# Antibody Fv design against a Myxococcales PEGA domain

The target is a PEGA domain-containing protein from a Myxococcales bacterium.

Target sequence: MAESRVTLRFEKPSFMLPGSNLVVTLDGQQVFCGDFTTGFETTLDVPPGAHLVTTQIQLGIVRNRTVEVTLEAGRHTVIILQYSRFWGNFTKKPQVFVE

Starting Fv, with VH and VL each numbered sequentially: VH: QVQLVQSGAEVKKPGSSVKVSCKASGGTYDNYADSWVRQAPGQGLEWMGWIAPGYDEINYAQKFQGRVIITADESSNTAYMELNSLKSEDTAVYYCAKIILLYGDGGNEDNAEEVVIWGQGTMVTVSS VL: DIVLTQTPLSLPVSLGDQASISCRSSQSVVNSYGLTLLHWYLQKPGQSPKLLIYKVSNRASGVPDRFSGSGSGTDFTLKISRVEAEDLGVYFCSQRGGDTTITFGAGTKLELK

Structure prediction before any mutation:
């Protein structure tokens, strides 16, 4: 069975909120834990089909976001997580590109 | 050219409920909130609450907590505000206001333009 | 709740005057994400409010250059460099510095002497 390749990316934000902790999981497995202000990028191979990406960010209070993404076999999907300071959480609809 | 059209004026008895609708015409938005603001005759603006469906956020002013229910139906581009246990002091014009963020190329929120579109208002009169 | 205090409540002017309206908050209106969501609205008689200024100093689309906003922390000002007849009405400041709630000032009525 051909696997799917996924890149999870969060671009370094243009604003500074030092001390903010970000945890990102894929299907419950932690793929990032660290200062959200640095951004991150992680690439891994996973089975094709539906997957859950969860972000948890601690900015005075804990904010959670879970989104479902569908990954195509034998393809590389890039998921760009977007954080909104206006709304105080990651969006429900990250940018998704298939390469 | 986004326009908001609200449901018509209502006359209600104390203790009853009212549900006001606000239908948007024009495009779809991922980054918006539908806000509800009322204005008693001759008075200022009083915020009641908002819903931001793209962020799973619903917030109510403390004064209305427990009496107001704000919902949105994205398929019909319509927001609703229901106010329960009406009192005579709830007599006011009720406005919906859609707060929209317009991102530039690349999705940079720091440079996003904010647009606020108001409905025409709905007069709700509470009298015995 | 963050209280916004507007002064003056009534501002009589002649056309062509400069006008200045103050909005003072009971606490910082910078949200926990670093934005200052302090806005100004104008409500003309018989009309819905209209956004003039967002995030302290940004003019909304179609708002003339004679309108400017400034301020920081708890003290904010809307200025009109030359008042025109179309500028008459009630001006409201609003804020979302608490991240979840919005409040309005009581309004400042700009009216002819």
């Amino acid at each position: 069975m051909a696997e799917s390749r996924v890149t999870l990316r969060f671009e370094k934000p243009s604003f500074m909120l030092p001390g903010s902790n970000l945890v990102v999981t894929l299907d419950g497995q932690q793929v990032f834990c660290g200062d959200f202000t640095t951004g991150f990028e992680t690439t891994l191979d996973v089975p094709p089909g539906a997957h859950l990406v969860t972000t948890q960010i601690q900015l005075g209070i804990v904010r959670n976001r879970t989104v479902e993404v569908t990954l195509e076999a034998g393809r590389h999907t890039v998921i760009i997580l977007q954080y909104s300071r206006f709304w105080g959480n990651f969006t429900k609809k990250p940018q998704v590109f298939v390469e | 050219q986004v326009q908001l059209v609200q449901s018509g004026a209502e006359v209600k008895k104390p203790g009853s409920s009212v549900k006001v609708s606000c239908k948007a015409s024009g495009g779809t938005y991922d980054n918006y909130a539908d806000s509800w603001v009322r204005q008693a005759p001759g008075q200022g603006l009083e915020w009641m609450g908002w819903i931001a469906p793209g962020y799973d956020e619903i917030n109510y002013a403390q004064k209305f907590q427990g009496r107001v229910i704000i919902t949105a139906d994205e398929s019909s581009n319509t927001a609703y505000m229901e106010l329960n246990s009406l009192k005579s002091e709830d007599t006011a014009v009720y406005y919906c206001a859609k707060i929209i963020l317009l991102y530039g190329d690349g999705g940079n929120e720091d440079n996003a333009e904010e647009v606020v579109i108001w409905g025409q208002g709905t007069m709700v009169t509470v009298s015995s | 709740d963050i209280v916004l205090t507007q002064t003056p409540l009534s501002l009589p002017v002649s056309l062509g005057d400069q006008a200045s309206i103050s909005c003072r908050s009971s606490q910082s209106v910078v949200n926990s994400y670093g934005l200052t969501l302090l806005h100004w609205y104008l409500q003309k008689p018989g009309q819905s409010p209209k956004l003039l200024i967002y995030k302290v100093s940004n003019r909304a689309s179609g708002v003339p250059d004679r309108f400017s906003g400034s301020g920081s922390g708890t003290d904010f000002t809307l200025k009109i460099s030359r008042v025109e007849a179309e500028d008459l009405g009630v001006y409201f400041c609003s804020q979302r510095g608490g991240d979840t709630t919005i409040t309005f000032g009581a309004g400042t009525k700009l009216e002819l002497k």

All structures and binding effects here are computed, and only experiments could confirm them.

## VH Leu114 and VL Asn33

With leucine in place of VH Glu114 and asparagine in place of VL Tyr33, predicted binding goes up. In CDR-H3, leucine keeps the contact with target Phe86, plausibly suiting that ring better than a charged group does. In CDR-L1, asparagine gives up tyrosine's contacts with target Leu59 and Arg63 but hydrogen-bonds to Tyr83, while VL Ser32 picks up the abandoned partners. This variant becomes the parent sequence.

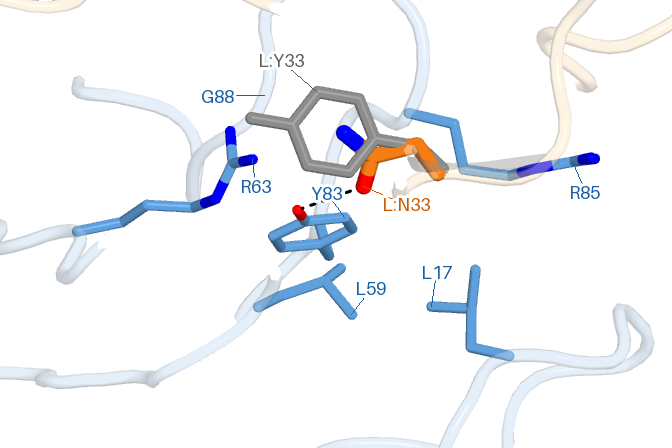
Asparagine (new, orange) in place of VL Tyr33 (old, gray), with target residues in blue, including Leu59, Arg63, Tyr83 and Arg85. Each close-up shows one of several predicted models, with close polar atoms joined by dashes; the text goes by what most predictions agree on, which may be fewer bonds.

## VH Ser32 and Asp107

With serine in place of VH Tyr32 and aspartate in place of VH Gly107, modelled affinity rises. Position 32 only grazes target Trp87 and position 107 has no stable contact, before or after. Any benefit may be indirect, since VH Trp50 and Pro53 now rest against that tryptophan. Both edits carry forward.

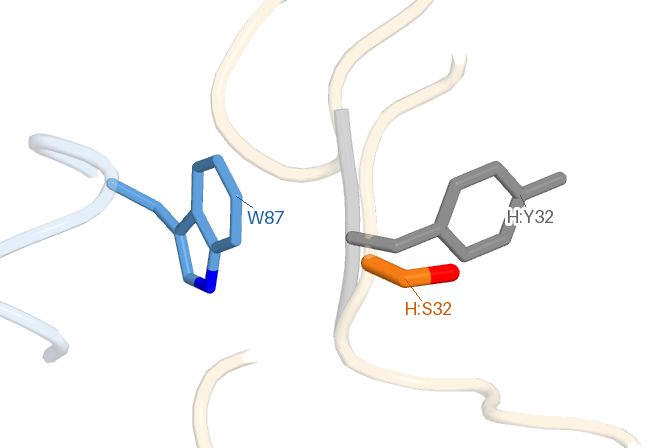
Serine in place of VH Tyr32, shown with target Trp87.

## VH Tyr110 and VL Tyr96

Expected affinity with tyrosine in place of both VH Asp110 and VL Arg96 stands far below that of the parent sequence. The aspartate formed a salt bridge with target Arg85, and the arginine hydrogen-bonded to the backbone of Phe86. The variant cannot be placed reliably, and either loss could be responsible.

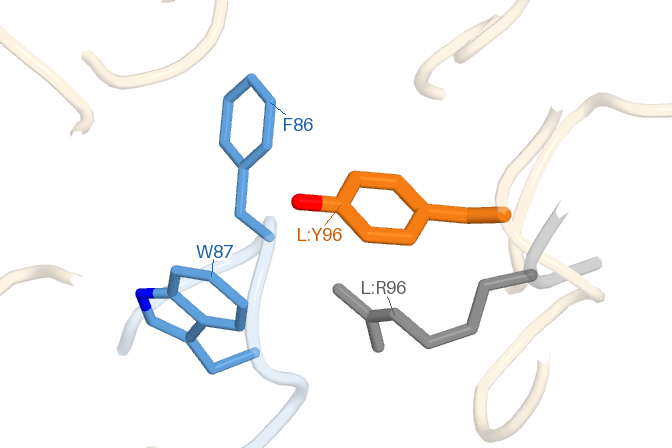
Tyrosine in place of VL Arg96, shown with target Phe86 and Trp87.

## VH Ile31, Trp56 and Phe109

Putting isoleucine in place of VH Asn31, tryptophan in place of VH Asp56 and phenylalanine in place of VH Glu109 is likely a major setback. No dependable pose emerges. The asparagine hydrogen-bonded to target Trp87, the aspartate touched Asn64, and the glutamate hydrogen-bonded to Ser84 and the backbone of Arg85 and Phe86. Isoleucine and phenylalanine side chains cannot supply such bonds.

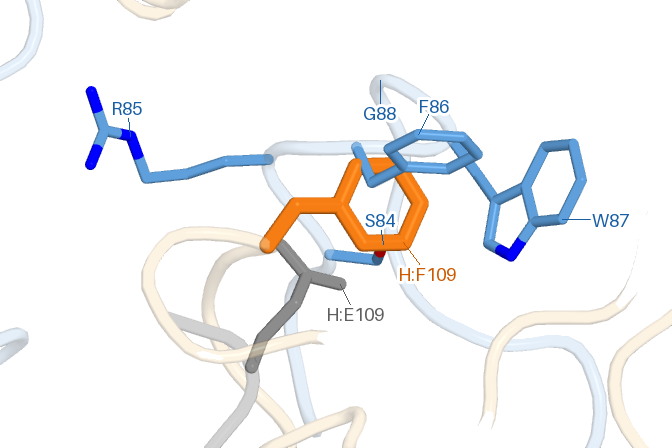
Phenylalanine in place of VH Glu109, overlaid on the earlier pose beside target Ser84 through Gly88.

## VH Ile53, Glu54, Leu55 and VL Ser97

With isoleucine in place of VH Pro53, glutamate in place of VH Gly54, leucine in place of VH Tyr55 and serine in place of VL Gly97, computed binding improves. The backbone at 53 switches from target Arg65 to Lys92, and the new glutamate forms a salt bridge with Arg65. Leucine packs against target Arg63 and Trp87, where tyrosine had made only glancing contact. VH Asp56 and Glu57 gain salt bridges too, suggesting a better fit across CDR-H2. VL Ser97 makes no lasting contact. All these edits join the parent sequence.

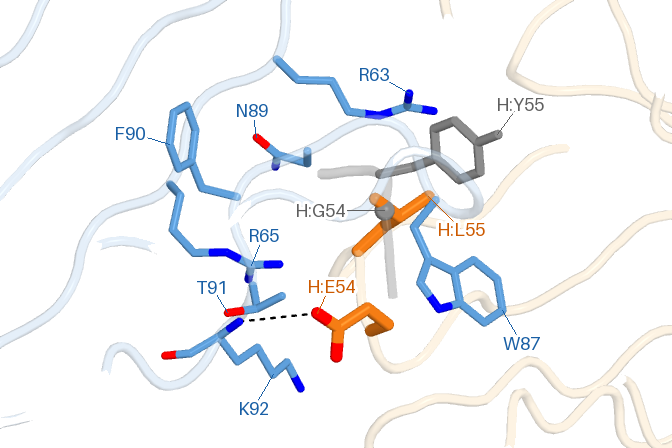
Glutamate in place of VH Gly54 and leucine in place of VH Tyr55 near target Arg63, Arg65, Trp87 and Lys92, with the old binder overlaid on the new pose.

## VH Tyr55 and VL Ile32

With tyrosine in place of VH Leu55 and isoleucine in place of VL Ser32, predicted affinity falls sharply. The ring leaves target Arg63 for Asn89 and Phe90, and neighboring VH Glu54 loses its salt bridge and its Trp87 packing. Isoleucine touches target Leu59 but lacks the hydroxyl that bonded to its backbone.

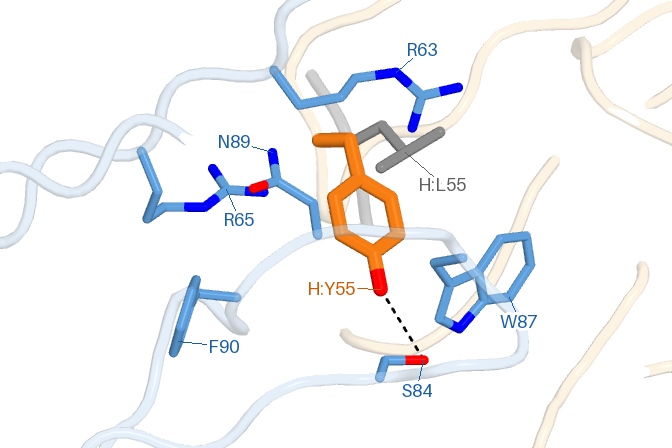
Tyrosine in place of VH Leu55, shown with target Arg63, Trp87, Asn89 and Phe90.

## VH Tyr55 and Asp109

Modelled affinity with tyrosine in place of VH Leu55 and aspartate in place of VH Glu109 stands far below that of the parent sequence. The shorter acid keeps its hydrogen bonds but loses packing against target Arg85 and Phe86. Tyrosine again accompanies a disturbed CDR-H2: VH Ile53 loses its bond to target Lys92, and VH Glu54 comes away from Trp87.

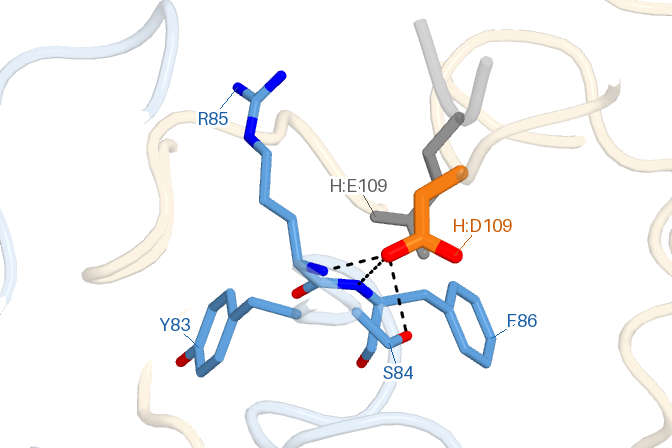
Aspartate in place of VH Glu109, beside target Tyr83 through Phe86.

## VH Asn30 and VL Tyr37

Asparagine in place of VH Asp30, with tyrosine in place of VL Leu37, is likely a setback. Position 30 loses a marginal contact with target Lys93, and tyrosine meets Phe86 as leucine did. Elsewhere, VH Glu54 loses its salt bridge with target Arg65, though the contacts do not reveal why.

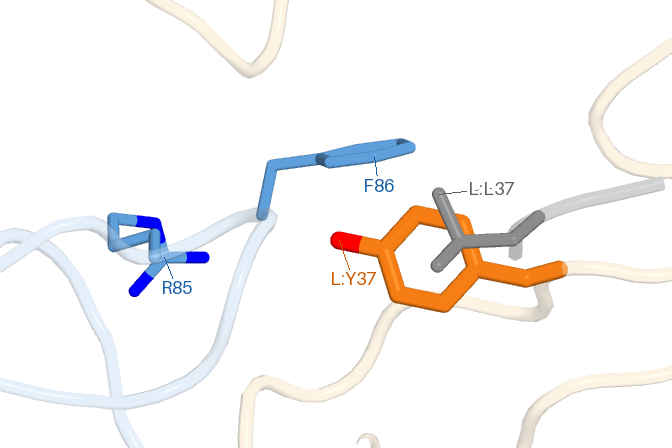
Tyrosine in place of VL Leu37, shown with target Arg85 and Phe86.

## VH Asp32 and Gln57

With aspartate in place of VH Ser32 and glutamine in place of VH Glu57, computed binding is down steeply. Position 32 remains peripheral. Neutral glutamine cannot keep the salt bridge to target Arg63 and only brushes Ile61 and Val62, while VH Leu55 also leaves Arg63. The lost charge pair is a plausible cause.

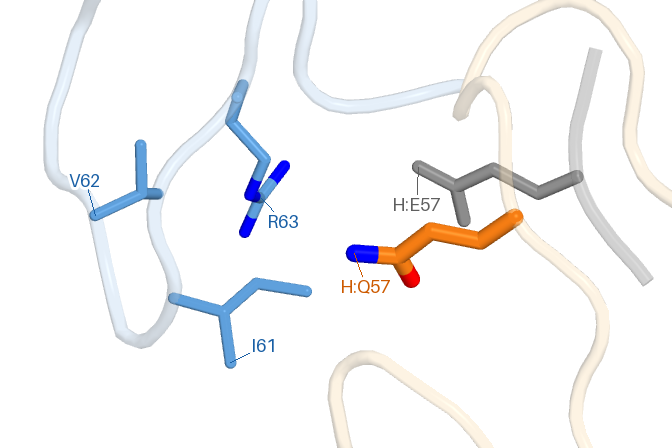
Glutamine in place of VH Glu57, shown with target Ile61, Val62 and Arg63.

## VH His99, Asp109 and VL Ala34

With histidine in place of VH Ile99, aspartate in place of VH Glu109 and alanine in place of VL Gly34, expected affinity stays about level. Positions 99 and 34 touch the target only lightly either way. Aspartate preserves the hydrogen bonds to target Ser84, Arg85 and Phe86, so the shorter acid seems tolerable, pointing to VH Tyr55 as the likelier problem in their earlier pairing. The parent sequence is unchanged.

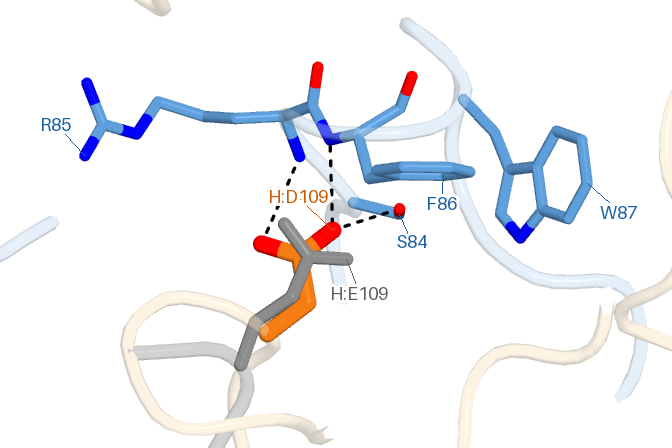
Aspartate in place of VH Glu109, beside target Ser84 through Trp87.

## VH Val52, Arg54 and VL Ala34

Predicted affinity with valine in place of VH Ala52, arginine in place of VH Glu54 and alanine in place of VL Gly34 stands above that of the parent sequence. Valine reaches target Trp87, which alanine did not. Arginine gives up the Arg65 salt bridge but packs against target Trp87 and Thr91 and bonds backbone to backbone with Lys92. VH Glu57 now pairs with Arg65, and the VL Ala34 backbone bonds to target Arg85. Closer enclosure of the tryptophan may explain the gain. These edits carry forward.

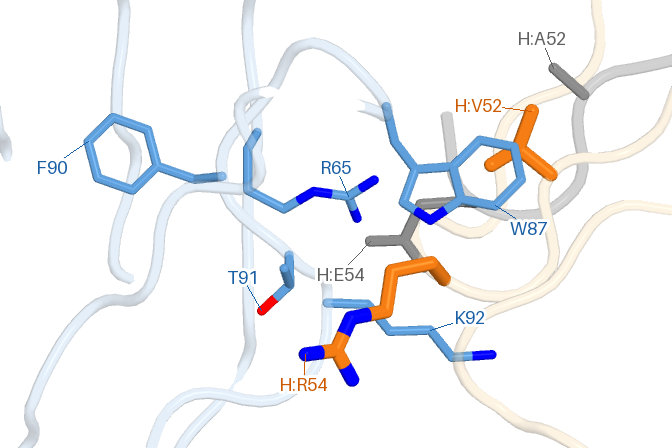
Arginine in place of VH Glu54 and valine in place of VH Ala52, shown with target Arg65, Trp87, Thr91 and Lys92.

## VH Asn30, Gln31 and VL Thr96

The variant with asparagine in place of VH Asp30, glutamine in place of VH Asn31 and threonine in place of VL Arg96 is likely a severe setback. Its position on the target is uncertain. The aspartate was marginal, but the other original residues hydrogen-bonded to target Trp87 and Phe86. Glutamine may be too long for its bond, and threonine too short.

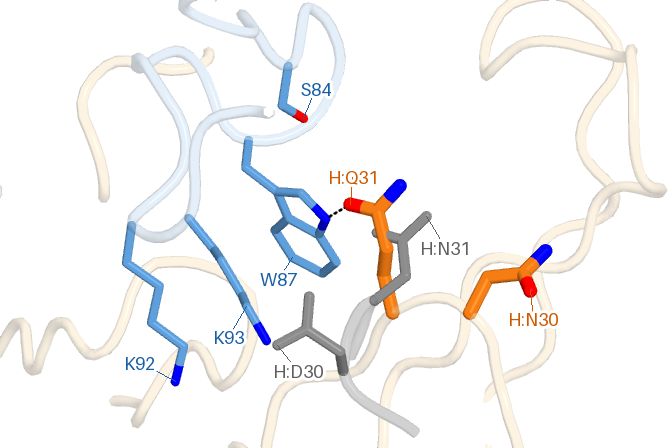
Glutamine in place of VH Asn31 and asparagine in place of VH Asp30, near target Trp87, Lys92 and Lys93.

## VH Pro54 and Phe55

With proline in place of VH Arg54 and phenylalanine in place of VH Leu55, modelled binding drops heavily. Proline keeps arginine's contacts and the ring spreads over more of the target loop, although VH Glu57 loses its bond to target Asn89. The contacts alone do not explain so large a decline.

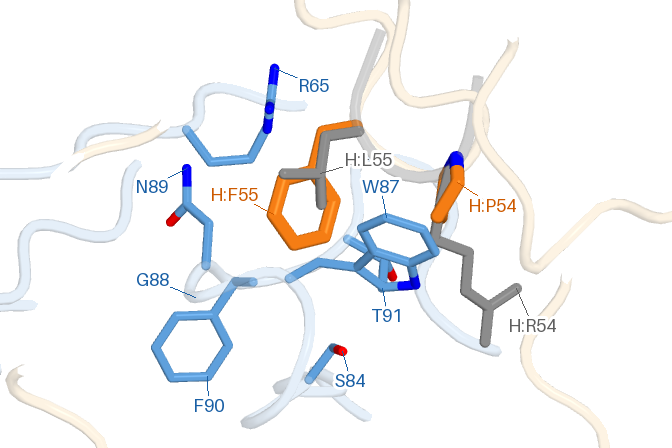
Phenylalanine in place of VH Leu55 and proline in place of VH Arg54, near target Arg65 and Trp87 through Thr91.

## VH Tyr32, Pro53 and Glu54

With tyrosine in place of VH Ser32, proline in place of VH Ile53 and glutamate in place of VH Arg54, computed affinity falls a long way. Tyrosine only skims target Trp87, and proline keeps the backbone bond to Lys92. Glutamate takes over the backbone bond to target Arg65 from VH Leu55, while VH Glu57 leaves Arg65 and Asn89 for Arg63. This rearrangement may be the cost.

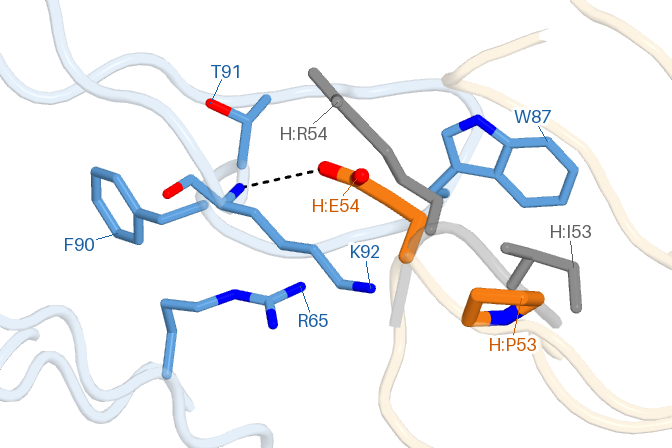
Glutamate in place of VH Arg54 and proline in place of VH Ile53 near target Arg65, Trp87 and Lys92, with the old binder overlaid on the new pose.

## VH Glu54 and VL Ile35

Expected affinity with glutamate in place of VH Arg54 and isoleucine in place of VL Leu35 stands below that of the parent sequence. Both keep their predecessors' contacts, isoleucine against target Arg85. VH Glu57 again switches from target Arg65 to Arg63, suggesting that residue 54 influences its pairing.

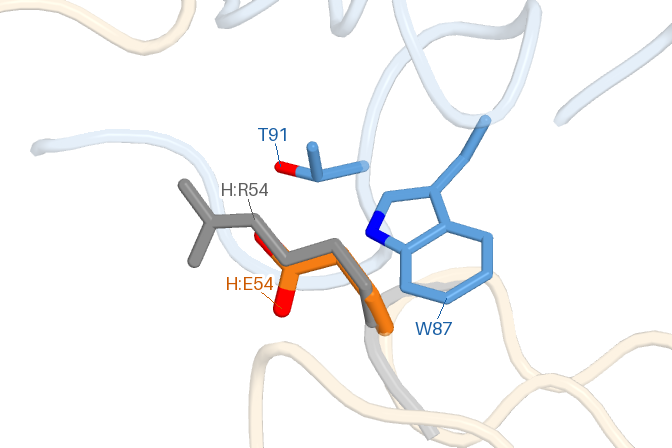
Glutamate in place of VH Arg54, shown with target Trp87 and Thr91.

## VH Glu54, Asp55, Asp109 and VL Gly34

Combining glutamate in place of VH Arg54, aspartate in place of both VH Leu55 and VH Glu109, and glycine in place of VL Ala34 is likely a large setback. Positions 109 and 34 keep their contacts. The new CDR-H2 acids form salt bridges with target Arg65, and VH Asp55 also with Arg63, but leucine's packing on Trp87 disappears and VH Glu57 loses its partners. Extra charge pairs apparently do not compensate.

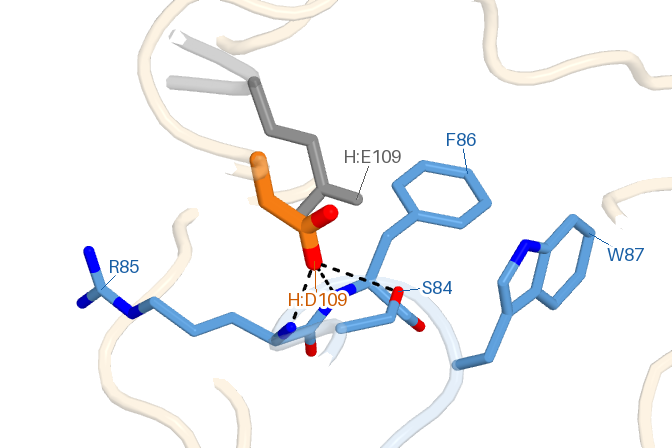
Aspartate in place of VH Glu109, with target Ser84, Arg85, Phe86 and Trp87.

## VH Arg32, Tyr55, Trp114 and VL Thr32

With arginine in place of VH Ser32, tyrosine in place of VH Leu55, tryptophan in place of VH Leu114 and threonine in place of VL Ser32, predicted binding is far down. Arginine stays peripheral, tryptophan still meets target Phe86, threonine adds a bond to Leu59, and tyrosine touches more of the target loop. However, the pose shifts, possibly from added bulk: VH Arg54 leaves target Trp87, and VH Glu109 loses its bond to Phe86.

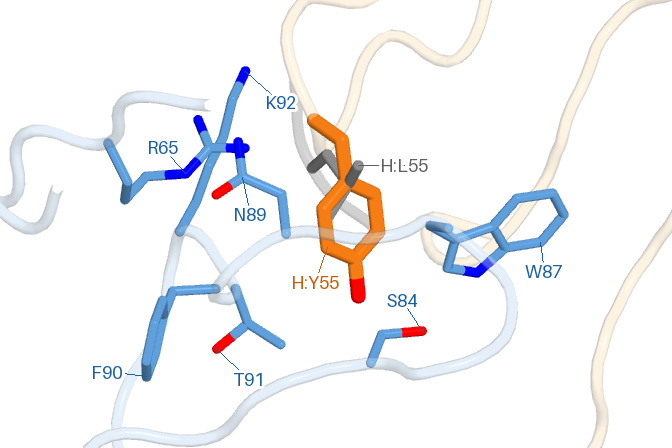
Tyrosine in place of VH Leu55, shown with target Ser84, Trp87 and Asn89 through Lys92.

## Final design

The best design overall is the variant that introduced VH Val52, VH Arg54 and VL Ala34. Its modelled interface is confident, and its predicted binding is far better than that of the starting Fv.

Final sequence: VH: QVQLVQSGAEVKKPGSSVKVSCKASGGTYDNSADSWVRQAPGQGLEWMGWIVIRLDEINYAQKFQGRVIITADESSNTAYMELNSLKSEDTAVYYCAKIILLYGDGDNEDNAELVVIWGQGTMVTVSS VL: DIVLTQTPLSLPVSLGDQASISCRSSQSVVNSNALTLLHWYLQKPGQSPKLLIYKVSNRASGVPDRFSGSGSGTDFTLKISRVEAEDLGVYFCSQRSGDTTITFGAGTKLELK

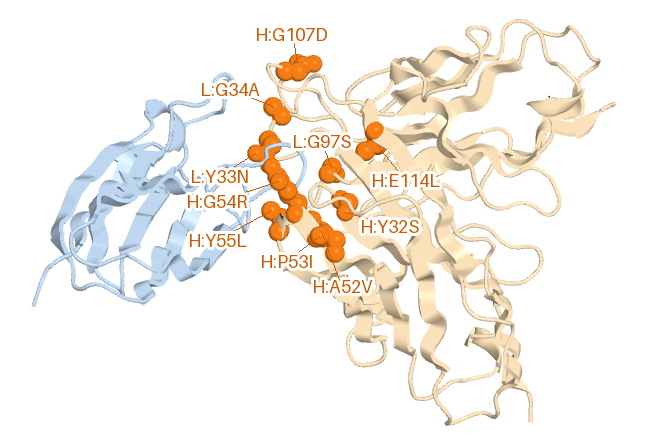
The final complex, with the target pale blue, the binder pale orange and side chains that differ from the start as orange spheres.

## What the target wants

The predictions favor enclosing target Phe86 and Trp87, mostly with aliphatic side chains. VH Leu101, VH Leu114 and VL Leu37 cover the phenylalanine, while VH Ala33, Trp50, Val52, Arg54, Leu55 and Ile99 surround the tryptophan.

They also favor keeping precise polar partners: an acid at VH 109 for target Ser84 and the adjoining backbone, VH Asp110 for Arg85, VH Glu57 for Arg65 or Arg63, VH Asn31 for Trp87, VL Asn33 for Tyr83 and VL Arg96 for the Phe86 backbone.

Edits always came in groups, so individual effects remain inferences. The predictions argue against an aromatic or acidic residue in place of VH Leu55, a return to glutamate at VH 54 once arginine is present, and bulky or charged replacements for VH Ser32. Added contacts or salt bridges are not in themselves a sign of better modelled binding.